Side-chain substitutions in a minibinder against GreA

The starting design is a helical minibinder of 93 residues, modelled with its first helix lying across transcription elongation factor GreA from Chloroflexota. All structures and binding effects described here come from computation, not measurement.

Target sequence: MTDKPFYLTKEGRAKLEAEIEELETTGRMEVAERIRQAKELGDISESGEYEDAKNKQAFLEGRIREIRNILNNAQMIEEDGDNREVRLGSSVTIRYEDGEEEEWMIVGAAEASPRDGKISNESPIGSALMGKRARQKATASTPSGVMKMTVVKIR

Starting design: SEEEREQREIDRLFRKASRRAMILIADLYFLLPKLEPDFRKRGEKKLKKLQARLEALMAGPKATRKMVRQMEDVNDKLDALLEEFREQFKRQQ

This is the structural model for those sequences.
């Protein structure tokens, strides 16, 4: 049996990168200071505070190694769908030219309900979005004018 | 200024309402030819009237709070019309 691959979202990777940066800077400094202070306490603290500080150091260095291993070996999950295309059933976040965002679910014509966030895949707006990937632009010609949109995210 | 901030909010609300109306009209026109002829004719008359109201509001020089309320009324009526179209389409199935 083999272990399952370790999976990491973009947000999860950023959190681990922030954690290891803090451990390597502030964390190491705090542990070094604790070891220094424990040495100053002498024999009274020998079995307690010094050992606690050394245990914290070992934990810190172990966590750093663990995070490095995760960051080096994890498979990235494409939750934001860079390779995913808009299709029937997709939930799509779009951005208009004025920067406002909306989310639409792409549905069949009989289920379309803009009040409920559902737009037909066959309508001018829905059809302009079909097949698009994140960061791609879509332009819909509607009976009332042109709508320019950017696909932000597909779920 | 306070006037400029209020005008930017009015403009934002009007753009949002206008986009909603354009989307509703597009969906209505998509369903329209799928409806029975007598219903289609009556529905088209209602739709064209609401579309004309949208176009008149969009042609105005500067959005006002009154215009935002007028566009929201158009949206309410477009929503109701879309429900009528969907119900009729379901009955035809």

Along binder helix 1, Arg12, Arg15, Arg19 and Arg20 face the target's acidic Asp98, Glu100 and Glu102, while Ile23 rests on a hydrophobic patch. Helix 3 touches the target loop carrying Ala112 and Pro114. Throughout, residues numbered 94 or higher are the target's, and the rest are the binder's. Each mutant is made from and compared with the template, the best design so far.

1. Q: Binder Ile23 rests on target Trp104, Ile125 and Met147. Does the mutant with tyrosine in its place lose affinity? A: Yes, predicted affinity is lost. Tyrosine keeps those partners and adds a hydrogen bond to Tyr96, so the contacts do not explain the loss.

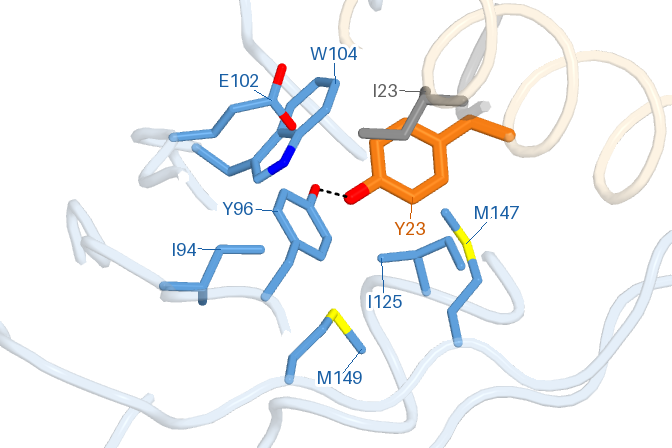
Tyrosine (new, orange) in place of Ile23 (old, gray), with target Tyr96, Trp104, Ile125 and Met147 (blue). The close-ups each come from a single predicted structure, whose polar contacts are dashed; the description keeps to bonds found in a majority of the models.

2. Q: Arg19 pairs with target Asp98 and touches Tyr96 and Met147, while Arg20 bonds to Glu102 and the Pro114 backbone. Is the binder improved by proline in place of Arg19 and glutamate in place of Arg20? A: It appears not; predicted binding worsens greatly. No reliable binding position emerges. Proline may disrupt the helix and glutamate may repel Glu102, but their effects cannot be separated.

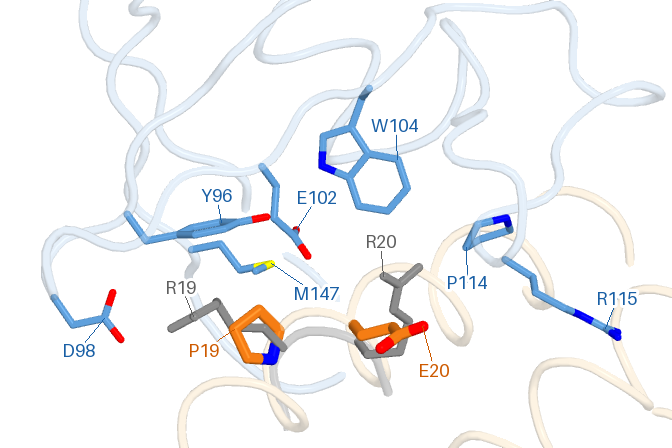
Proline and glutamate in place of Arg19 and Arg20, overlaid on the template's pose near target Asp98, Glu102 and Pro114.

3. Q: Arg15 forms a salt bridge with target Asp98. Does tryptophan in its place improve complementarity? A: No, modelled binding worsens. The neutral ring only grazes Asp98, and losing the charge pair is the likely cost.

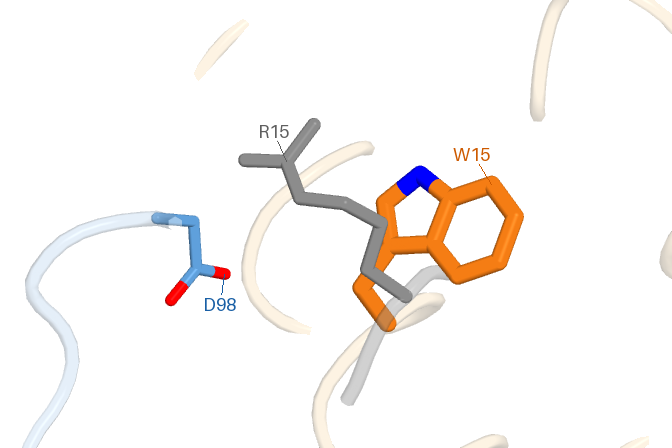
Tryptophan in place of Arg15, with target Asp98.

4. Q: Does the mutant with tyrosine in place of Arg19, the partner of target Tyr96, Asp98 and Met147, lose affinity? A: Yes, predicted affinity falls sharply. The binder's placement becomes uncertain, suggesting that an aromatic ring cannot stand in for arginine's positive charge.

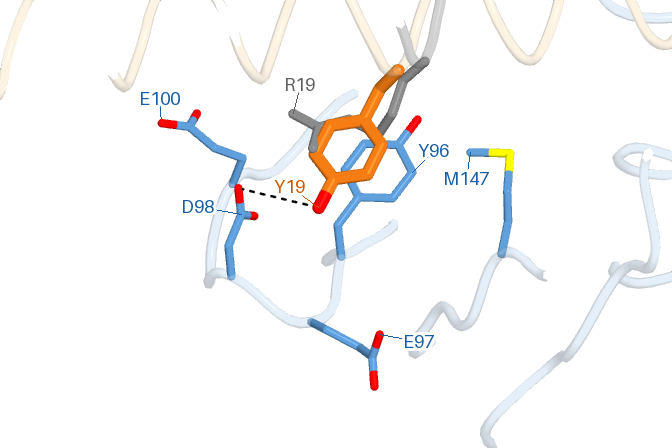
Tyrosine in place of Arg19, with target Tyr96, Asp98, Glu100 and Met147.

5. Q: Is the binder improved by alanine in place of that same Arg19? A: It appears not; computed binding is far weaker. Again no convincing complex forms. With both large and small replacements failing, the missing charge and reach seem a likelier cause than crowding.

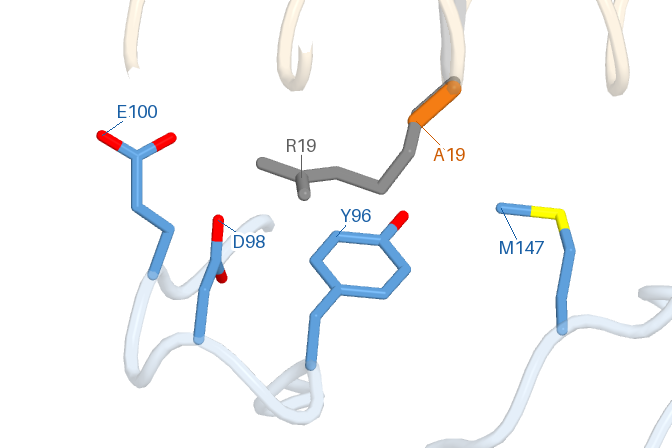
Alanine in place of Arg19, overlaid on the template's pose near target Tyr96, Asp98 and Met147.

6. Q: Phe89, on helix 3, has no lasting contact with the target. Does isoleucine in its place improve complementarity? A: No, predicted binding is essentially unchanged. Isoleucine finds no stable partner either, which probably explains the tolerance. The template keeps phenylalanine.

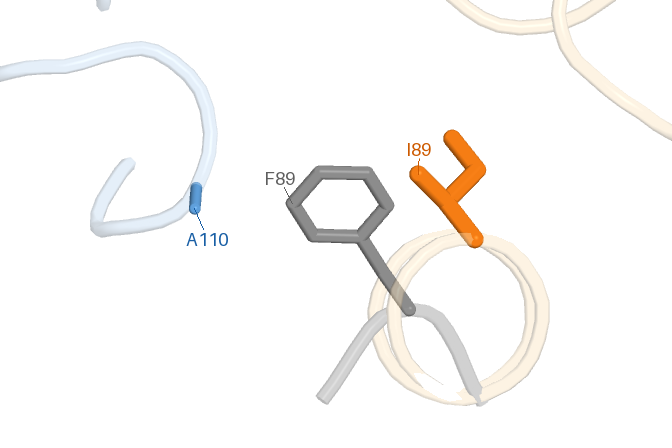
Isoleucine in place of Phe89, with target Ala110.

7. Q: Ala26 lies against target Thr142, and Tyr29 against Pro143. Does the mutant with glutamine in place of each lose affinity? A: Yes, a large loss is predicted. The binder cannot be placed with confidence. Glutamine may crowd position 26 or lack the ring's flat packing surface at 29, and either could be responsible.

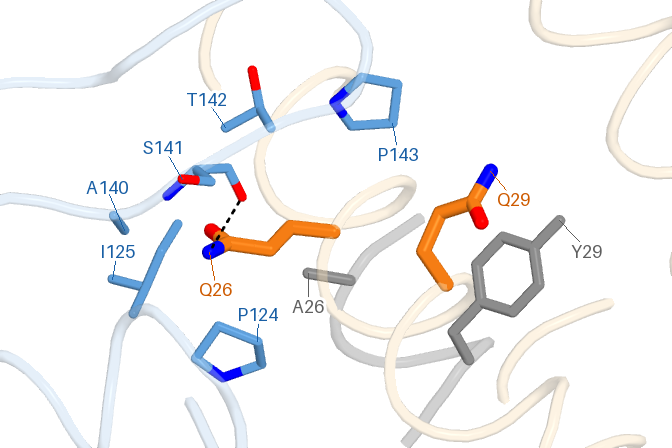
Glutamine in place of both Ala26 and Tyr29, with target Pro124, Thr142 and Pro143.

8. Q: Arg19 pairs with target Asp98, and Ala26 touches Thr142. Is the binder improved by leucine in place of Arg19 and proline in place of Ala26? A: It appears not; modelled binding worsens severely. No dependable arrangement is found. Leucine cannot form the salt bridge, and a mid-helix proline may add distortion.

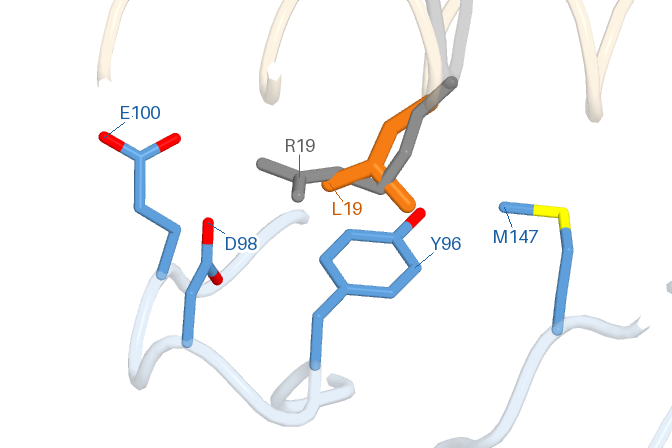
Leucine in place of Arg19, overlaid on the template's pose near target Tyr96, Asp98 and Met147.

9. Q: Phe30 leans on target Glu122. Does valine in its place improve complementarity? A: Yes, predicted binding improves greatly. Valine touches both Glu122 and Ser123. Nearby, binder Asp27 gains Ala112 and a hydrogen bond to the Ser120 backbone, and Leu31 reaches Ala109. The smaller side chain probably lets the helix settle closer. This mutant becomes the template.

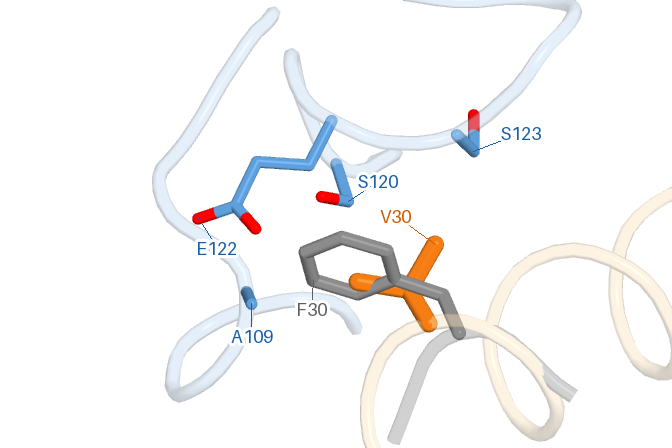
Valine in place of Phe30, with target Ala109, Ser120, Glu122 and Ser123.

10. Q: In this template, Arg86 hydrogen-bonds to the backbone of target Ala110. Does the mutant with lysine in its place lose affinity? A: No, it gains predicted affinity. Lysine rests against Ala110 and bonds to the Ala112 backbone, although binder Leu82 leaves Pro114. Its compact charged tip may suit this backbone better. Lys86 is carried forward.

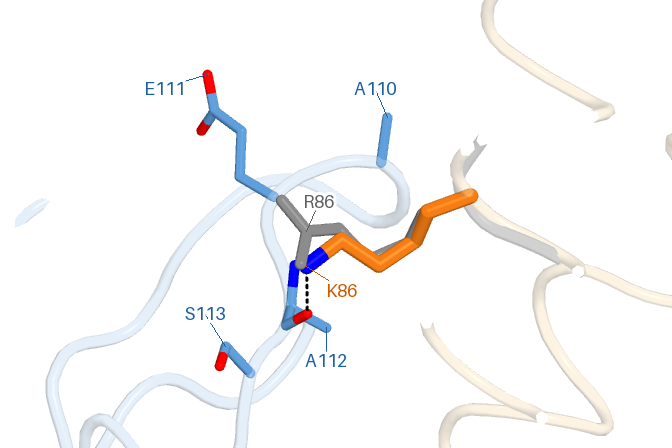
Lysine in place of Arg86, with target Ala110, Glu111, Ala112 and Ser113.

11. Q: Arg20 pairs with target Glu102 and touches Pro114, while Ile23 contacts Trp104, Pro114, Ile125 and Met147. Is the binder improved by methionine in place of Arg20 and tyrosine in place of Ile23? A: It appears so; computed binding strengthens. Methionine gives up the salt bridge but lies along Pro114 and Arg115. Tyrosine keeps isoleucine's partners, adds Ile119, and hydrogen-bonds to Tyr96 and Trp104. In mutant 1, tyrosine came with Arg20 close to the like-charged Arg115, so methionine may relieve a repulsion, though the template has also changed since then. Both substitutions are kept, with neither credited alone.

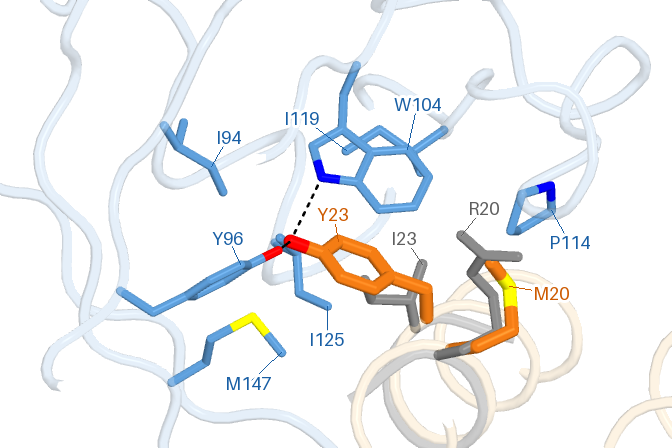
Methionine and tyrosine in place of Arg20 and Ile23, with target Tyr96, Trp104, Pro114 and Ile119.

12. Q: Leu13, on helix 1, does not consistently touch the target. Does glutamate in its place improve complementarity? A: No, modelled binding stays about the same. Glutamate also remains outside the interface, where its charge presumably matters little. Leucine stays.

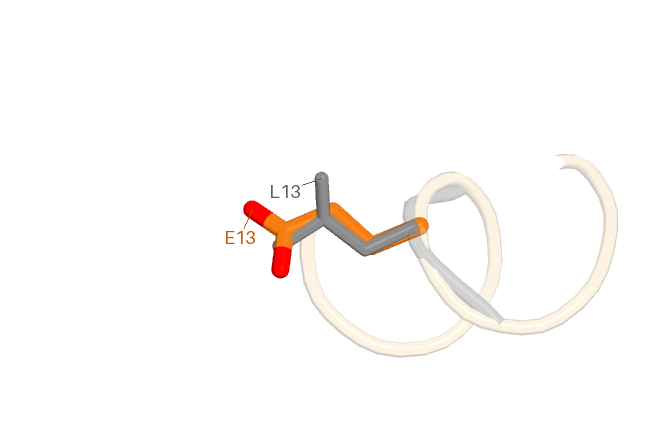
Glutamate in place of Leu13, with no target residue near enough to draw.

13. Q: Tyr23 sits in the hydrophobic patch, bonded to target Tyr96 and Trp104. Does the mutant with phenylalanine in its place lose affinity? A: No, predicted affinity is preserved. Both hydrogen bonds vanish while the packing remains, suggesting that the ring matters more than its hydroxyl. The template retains tyrosine.

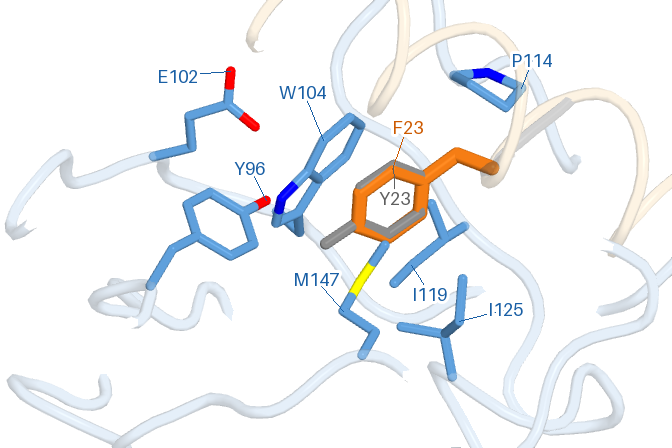
Phenylalanine in place of Tyr23, with target Tyr96, Trp104, Ile119 and Met147.

14. Q: Asp27 fits against target Ala112 and Ser120, bonding to the latter's backbone. Is the binder improved by tyrosine in its place? A: It appears not; predicted binding is much worse. The new tyrosine bonds to Ser120 and touches Glu122 and Ser123, but binder Tyr23 loses Trp104 and its hydrogen bond to Tyr96. The added bulk seems to push the helix out of position.

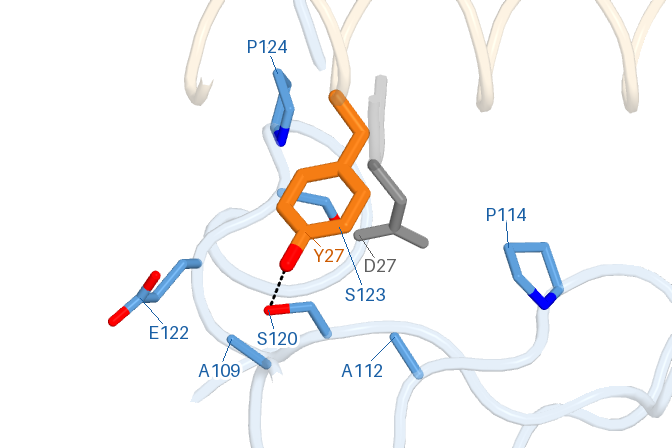
Tyrosine in place of Asp27, with target Ala112, Ser120, Glu122 and Ser123.

15. Q: Met22 covers target Ser144, Gly145 and Met147, while Tyr23 fills the patch around Trp104. Do lysine in place of Met22 and isoleucine in place of Tyr23 improve complementarity? A: No, computed binding worsens. Lysine loses Gly145, and isoleucine loses Ile119, Met147 and both hydrogen bonds. Thinner hydrophobic packing is the likely cause, though each substitution's share is unknown.

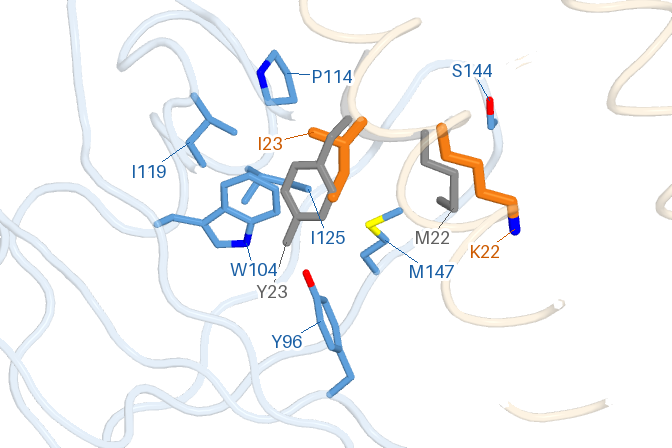
Lysine and isoleucine in place of Met22 and Tyr23, with target Trp104, Ile119, Ser144 and Met147.

16. Q: Arg15 and Arg19 both pair with target Asp98, and Arg19 also contacts Glu100 and Tyr96. Does the mutant with methionine in place of Arg15 and glycine in place of Arg19 lose affinity? A: Yes, predicted affinity drops steeply. Neither replacement holds on to the target, and binder Arg12 and Met22 lose packing too. The missing salt bridges probably matter, and glycine may also loosen the helix.

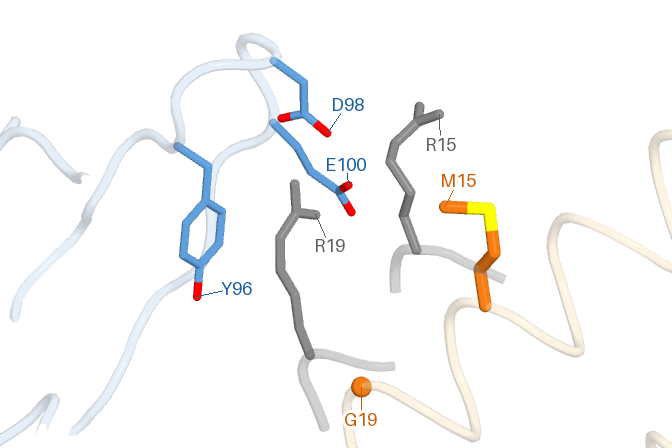
Methionine and glycine in place of Arg15 and Arg19, with target Tyr96, Asp98 and Glu100.

17. Q: Val30 touches target Glu122 and Ser123, while Asp76 on helix 3 pairs with Arg115. Is the binder improved by phenylalanine in place of Val30 and asparagine in place of Asp76? A: It appears not; modelled binding worsens greatly. Phenylalanine adds Ala109, but binder Asp27 loses Ser120 and Lys34 loses its salt bridge to Glu122. Asparagine holds Arg115 by only a hydrogen bond. Crowding at position 30 would agree with mutant 9, though the lost charge at 76 may contribute.

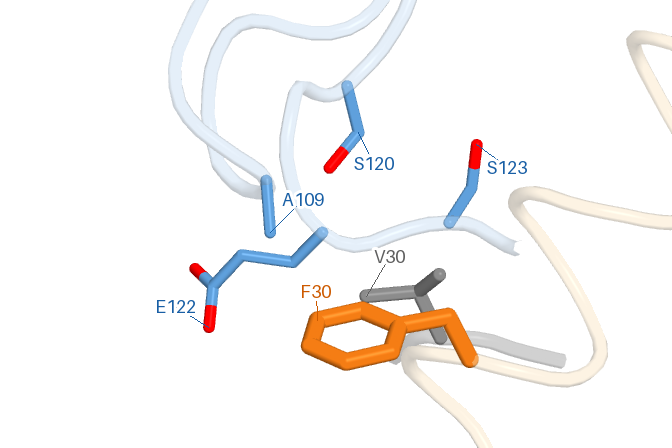
Phenylalanine in place of Val30, with target Ala109, Ser120, Glu122 and Ser123.

The best design overall is mutant 11, carrying Met20, Tyr23, Val30 and Lys86. Its interface is modelled with confidence, and it is predicted to bind far better than the starting design.

Final sequence: SEEEREQREIDRLFRKASRMAMYLIADLYVLLPKLEPDFRKRGEKKLKKLQARLEALMAGPKATRKMVRQMEDVNDKLDALLEEFKEQFKRQQ

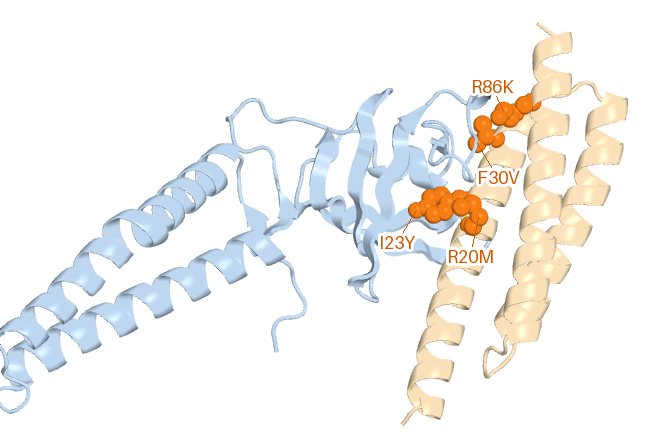
The final complex, with the target pale blue, the binder pale orange and the side chains that differ from the start as orange spheres.

Against GreA, the predictions favor an interface carried by helix 1. They favor arginine at 15 and especially 19, facing the acidic patch of target Asp98 and Glu100. At 23 they favor an aromatic ring, tyrosine or phenylalanine, against target Trp104, Ile119 and Met147, at least when accompanied by methionines at 20 and 22 and valine at 30. Compact side chains, aspartate at 27 and valine at 30, suit the surface from target Ser120 to Ser123. On helix 3, lysine is preferred to arginine at 86. Ala26, Tyr29 and Asp76 seem worth keeping, although they are only ever replaced alongside another residue. The predictions argue against bulky rings at 27 or 30, neutral replacements at 15 or 19, and probably proline or glycine within the binding helix.